The target is an FeS-binding protein from Phycisphaerae. The site combines a helical patch with the edge of a neighbouring β-sheet, which a 69-residue minibinder covers with its first helix, a loop and a strand. All structures and binding outcomes here are computed rather than measured.

Target sequence: MAAIKKRVWLTFGSKAMVETPALWRMSREYPEVMFDIRQASVTAEIGIMAVLFEGPQEDVAAALNMLQQLGVTVEPIEKSVVEG

Starting binder: ESKAERERIKALLRQFRMTLVDLLETGRVGQMRHAEFDMPDGSTVTFRMKSPADTRAAVRRIDRILAAN

Predicted complex (target, then binder):
Amino acid sequence: MAAIKKRVWLTFGSKAMVETPALWRMSREYPEVMFDIRQASVTAEIGIMAVLFEGPQEDVAAALNMLQQLGVTVEPIEKSVVEG
Amino acid sequence: ESKAERERIKALLRQFRMTLVDLLETGRVGQMRHAEFDMPDGSTVTFRMKSPADTRAAVRRIDRILAAN
């Protein structure tokens, strides 16, 4: 079993999006996908979160796709990887 | 900070609370282990959910925040 870690920005671009339980729905659909809210904040118009997802690659990809289909904007956070 | 920002952060906190309660009720504690919120007043609130006890404490803390705002 190969687990991956992926950091993304999630943007909830409207009041309706913030009130939609997208994370709750995703968590039930993909119980093998762990996710930590590394930082969450709001402006008057949007909610934005840096979230770390961890789990089997196929499950993480499906979870992110589900969030996009629910209307959440998903953008990868680039991270430098250094190998010795 | 605006009324809209208060309502939006409260909505995010309600979704977070709903998720934690579901984890407790379904035996999935540990699916989310950390959450950190930058509140509109400039403060930061951090939650640990590594055990059922931590998760229940997080729910109680969220309820206090929602009641105060």

Each round makes swaps in the binder and is compared with the baseline, meaning the best design so far.

Round 1 pairs p.Gly30Glu with p.His34Arg, and the predicted effect on binding is favorable. Binder position 30 only grazes target Met34 either way. Arg34 keeps histidine's contacts with target Asp36, Ile37 and Arg38, despite bringing like charge near the last. Next door, binder Arg33 gains a salt bridge to target Glu54, which may explain the gain. Both swaps enter the baseline.

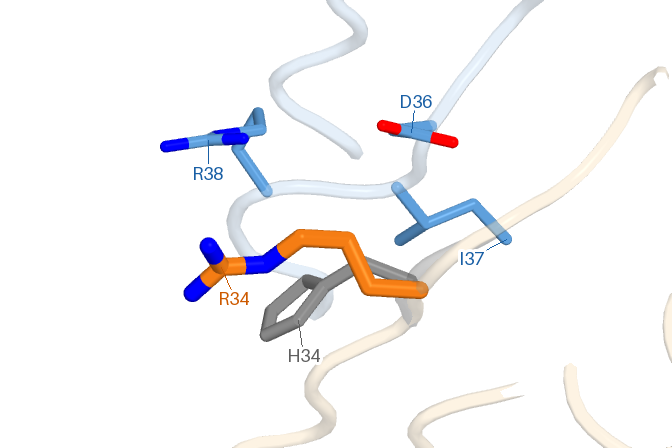
The p.His34Arg swap, old side chain gray and new orange, with target Asp36, Ile37 and Arg38 in blue. These views use one predicted model apiece and draw its polar contacts as dashes; the text follows the consensus of the predictions, so the two can differ.

Round 2 tries p.Glu5Thr with p.Asp22Leu, which strongly destabilizes the modelled complex. Thr5 still touches target Val42 but no longer reaches Thr43. Leu22 lies against target Trp24, Ser27 and Arg28, but has no charge to sustain the salt bridge to that arginine. Either loss could contribute, and the baseline stays.

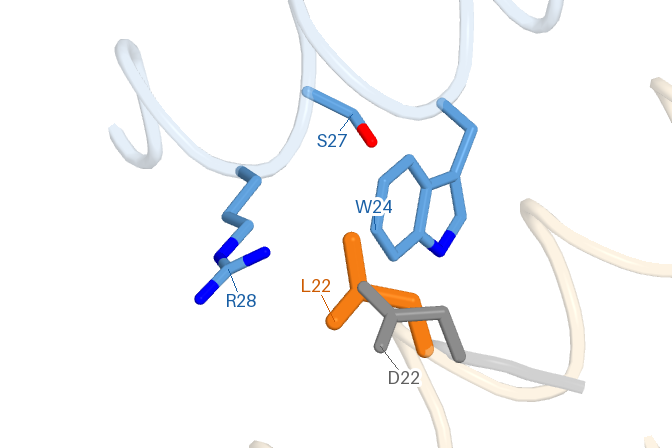
The p.Asp22Leu swap beside target Trp24, Ser27 and Arg28.

For round 3, p.Met18Tyr with p.Gln31Leu, predicted affinity is severely compromised. Tyr18 meets target Pro21 and Trp24, as methionine does. In the binder loop, Leu31 keeps the main-chain bond to target Phe35 but loses glutamine's hydrogen bonds to the backbone of target Ser27, Tyr30 and Val33. The missing amide is the likelier cause. Neither swap is kept.

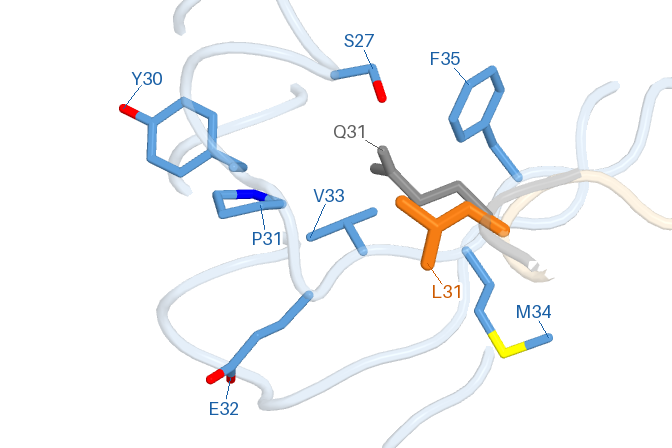
The p.Gln31Leu swap with target Ser27 and Tyr30 through Phe35.

In round 4, the computed effect of p.Gln31Phe with p.Glu36Leu is strongly detrimental. Leu36 preserves the strand pairing and adds contact with target Gln39. Phe31 rests against target Glu32, Val33 and Met34, without glutamine's side-chain hydrogen bonds. Both hydrophobic replacements share that loss, suggesting that packing cannot substitute for it. The baseline holds.

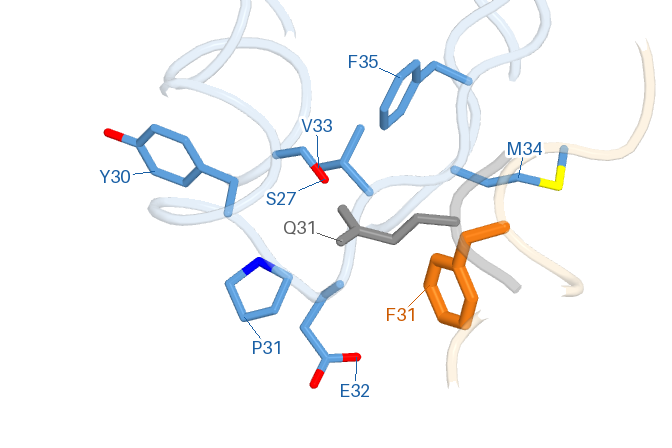
The p.Gln31Phe swap with target Ser27 and Tyr30 through Phe35.

Round 5 combines p.Arg8Ser and p.Leu12Gln, which greatly destabilizes the predicted complex. Short Ser8 retains target Val42 but gives up Glu45, Ile46 and hydrogen bonds to the nearby backbone. Gln12 bonds to the backbone of target Ser41 while leaving Phe12 and Met49. Polar side chains probably cover this hydrophobic patch poorly, and both are dropped.

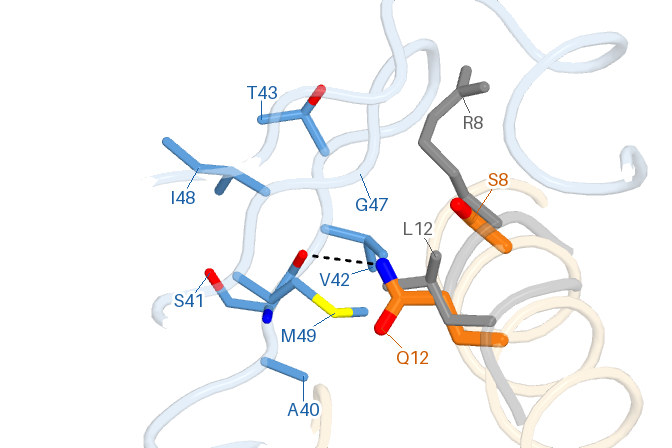
The p.Arg8Ser and p.Leu12Gln swaps near target Ser41, Val42, Thr43 and Met49.

With p.Glu5Tyr and p.Asp22His in round 6, expected affinity falls sharply. Tyr5 adds target Ala44 to its contacts with Val42 and Thr43. His22 stays against target Trp24 and Arg28 without the salt bridge, and binder Arg8 loses target Ile46. These are the same positions as in round 2, so their contributions remain tangled. Nothing carries forward.

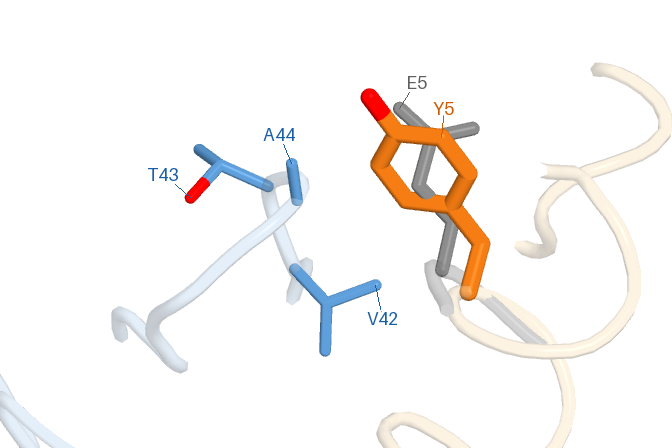
The p.Glu5Tyr swap beside target Val42, Thr43 and Ala44.

Round 7 brings p.Arg8Leu and p.Ala35Tyr, with a detrimental effect on predicted binding. Leu8 trades hydrogen bonds to the target backbone for packing against target Lys15 and Val18. Tyr35, for all its bulk, touches only target Ile37, as alanine does. Binder Leu12 also loses target Met49, so the pair may shift how the binder sits. The baseline stands.

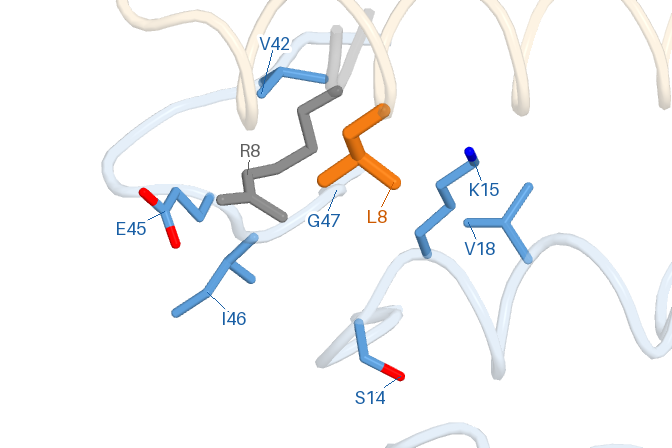
The p.Arg8Leu swap among target Lys15, Val18, Val42, Glu45 and Ile46.

The outcome of round 8, p.Gln15Arg with p.Glu36Met, is a less stable modelled complex. Binder Gln15 packs against target Leu23 and bonds to its backbone, whereas the longer arginine bonds to the backbone of target Met17 and Val18. Met36 keeps the strand pairing and adds target Arg38, making position 15 the more plausible cause. Both swaps are discarded.

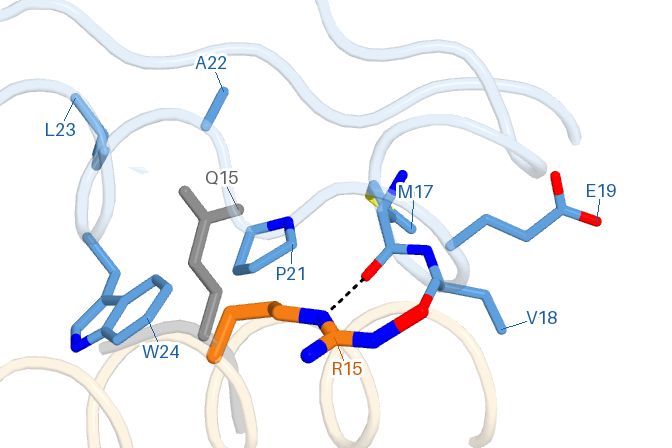
The p.Gln15Arg swap near target Met17, Val18, Pro21 and Leu23.

Round 9 tests p.Gln15Tyr with p.Arg33Ile, and predicted affinity is heavily compromised. The binder cannot be placed reliably, so there are no new contacts to interpret. The swaps remove the amide that bonds to target Leu23 and the charge that pairs with target Glu54, either of which might matter. The baseline is retained.

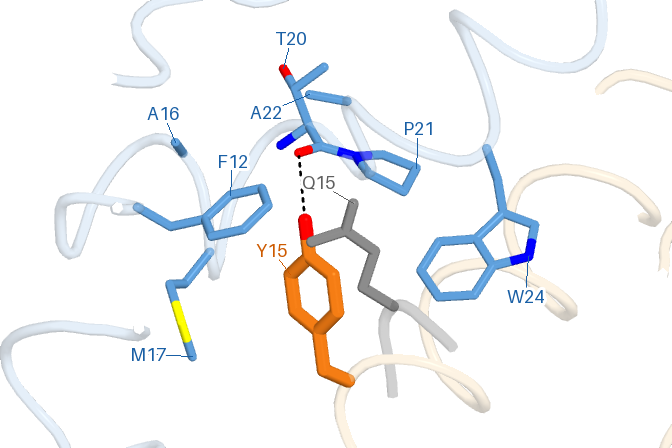
The p.Gln15Tyr swap with target Phe12, Met17, Pro21 and Trp24.

In round 10, the effect of p.Arg33Gly with p.Asp38Tyr on computed binding is detrimental. Gly33 keeps the backbone bond to target Asp36 but has no side chain for Met34 or Glu54. Tyr38 replaces a hydrogen bond to target Gln39 with packing. Main-chain bonds survive at both positions, which points to the lost side-chain interactions or glycine's flexibility. Neither swap stays.

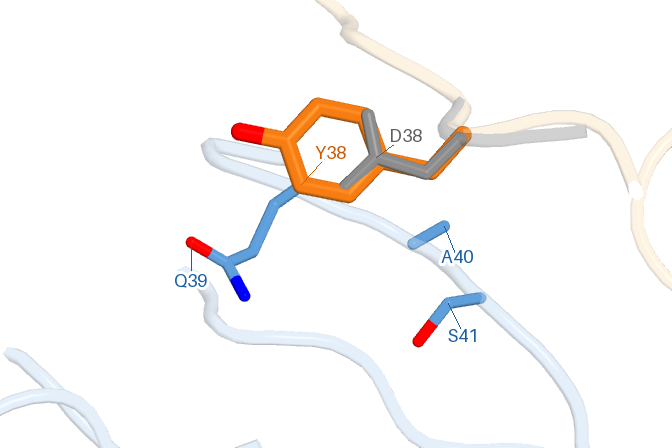
The p.Asp38Tyr swap beside target Gln39, Ala40 and Ser41.

Round 11, p.Asp22Trp with p.Arg34Tyr, leaves the predicted stability of the complex about unchanged. Trp22 lies against target Trp24 and Arg28 without a salt bridge, so that bridge appears dispensable here. Tyr34 keeps the strand contacts and removes the like charge near target Arg38. That relief, or tryptophan's broad ring, may offset the loss. The baseline remains.

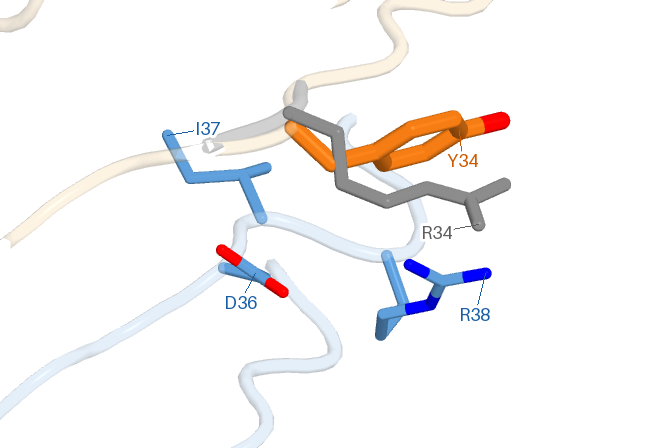
The p.Arg34Tyr swap beside target Asp36, Ile37 and Arg38.

For p.Thr26Asn with p.Arg33Ile in round 12, expected affinity is far lower. The binder's placement is again too uncertain to read. In the baseline, Thr26 only brushes target Arg28, while binder Arg33 engages target Met34 and Glu54. Ile33 is common to both uncertain complexes, making it a suspect without isolating it. Both swaps are dropped.

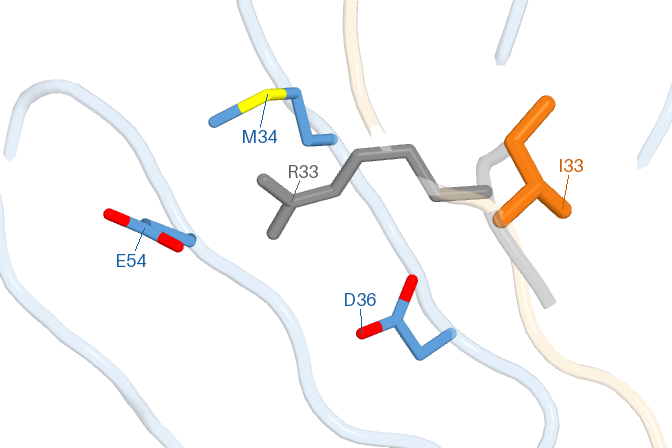
The p.Arg33Ile swap with target Met34, Asp36 and Glu54.

Round 13 introduces p.Thr19Ile and p.Asp38Asn, and the modelled effect on binding is favorable. Thr19 touches only target Phe35, whereas isoleucine also reaches Leu23 and Trp24, plausibly a better match for that nonpolar cluster. Asn38 moves a hydrogen bond from target Gln39 to Ser41 and keeps the backbone pairing with Ala40. Either could help, and both join the baseline.

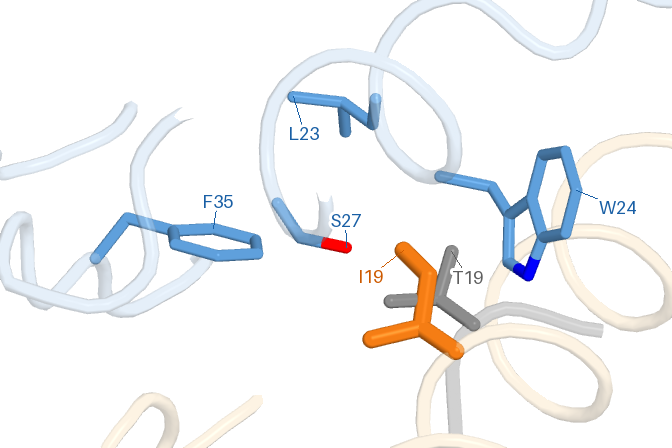
The p.Thr19Ile swap among target Leu23, Trp24, Ser27 and Phe35.

Round 14 pairs p.Arg8Leu with p.Ile9Met, which stabilizes the predicted complex. Leu8 again exchanges hydrogen bonds for packing against target Lys15 and Val18. Met9 reaches target Ser41 as well as Val42, and binder Ala11 and Leu12 gain target Val18, suggesting a more continuous hydrophobic face. Both the partner swap and the baseline differ from round 7, so leucine alone cannot take the credit. The pair is kept.

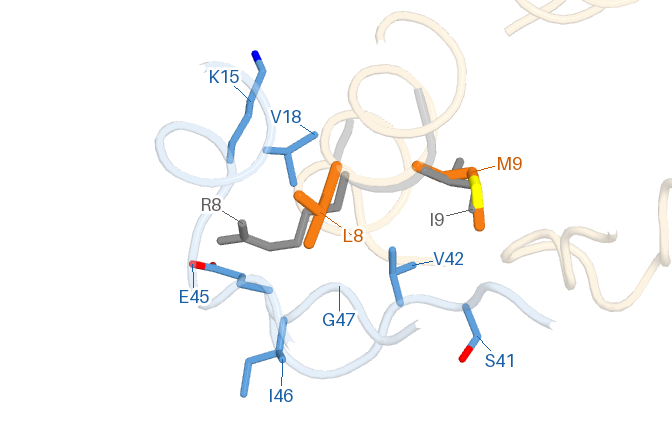
The p.Arg8Leu and p.Ile9Met swaps near target Lys15, Val18, Ser41, Val42 and Ile46.

With p.Gln15Asp and p.Met32Ile in round 15, computed affinity is compromised. Ile32 preserves contact with target Phe35 and Ile37. Asp15 still bonds to the backbone of target Ala22, Leu23 and Trp24 but loses Val18, perhaps because it is shorter and cannot donate a hydrogen bond as an amide does. The baseline stays.

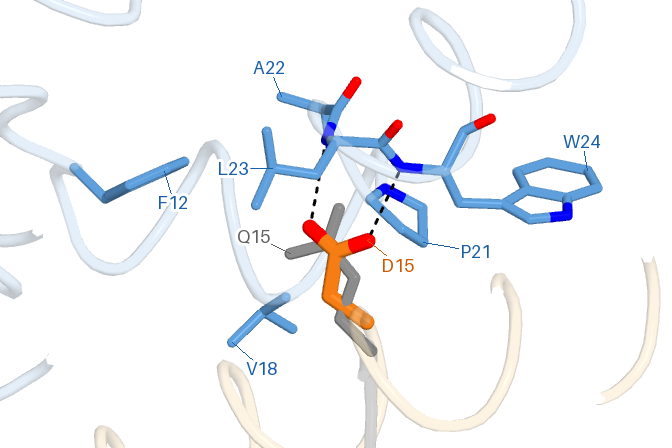
The p.Gln15Asp swap with target Val18 and Pro21 through Trp24.

In round 16, the predicted effect of p.Glu5Asp with p.Leu12Val is roughly neutral. Asp5 keeps target Val42 and Ala44, adding Thr43 and a bond to the backbone of Glu45. Val12 touches target Val18 and Met49, as leucine does. Each swap preserves the side chain's character, which probably explains the tolerance, but neither is adopted.

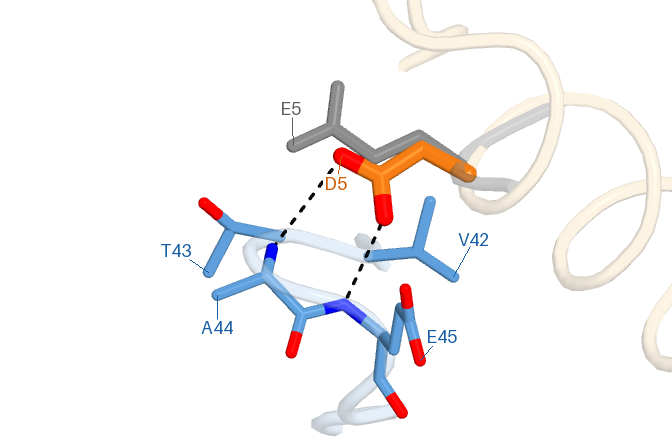
The p.Glu5Asp swap beside target Val42 through Glu45.

The best design is therefore the round 14 baseline, predicted to bind far better than the start. It carries p.Arg8Leu, p.Ile9Met, p.Thr19Ile, p.Gly30Glu, p.His34Arg and p.Asp38Asn, and its interface is modelled with confidence.

Final binder: ESKAERELMKALLRQFRMILVDLLETGRVEQMRRAEFNMPDGSTVTFRMKSPADTRAAVRRIDRILAAN

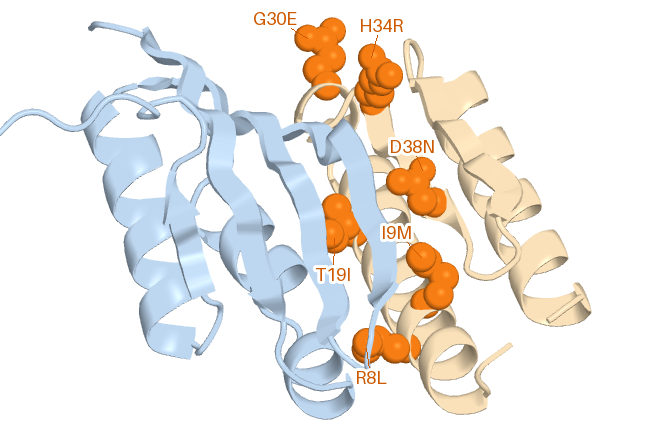
The final complex, target pale blue and binder pale orange, with side chains that differ from the start as orange spheres.

So what does this target want? Along the binder helix, the predictions favor hydrophobic side chains: Leu8, Met9 and leucine or valine at 12 over the patch formed by target Val18, Val42 and Met49, and Ile19 against target Leu23, Trp24 and Phe35. They favor glutamine at binder positions 15 and 31 for hydrogen bonds to the target backbone, and arginine at 33 for target Glu54. Binder positions 34 to 38 pair with the target strand through the main chain, with Ala35 and a small polar residue at 38 preferred. Either acid is tolerated at binder position 5, while 22 takes aspartate or, alongside Tyr34, tryptophan.

The predictions argue against polar Ser8 with Gln12 in the binder, charged or aromatic residues at 15, hydrophobic ones at 31, and removing Arg33. Since every swap comes with a partner, treat each single-position preference as an inference.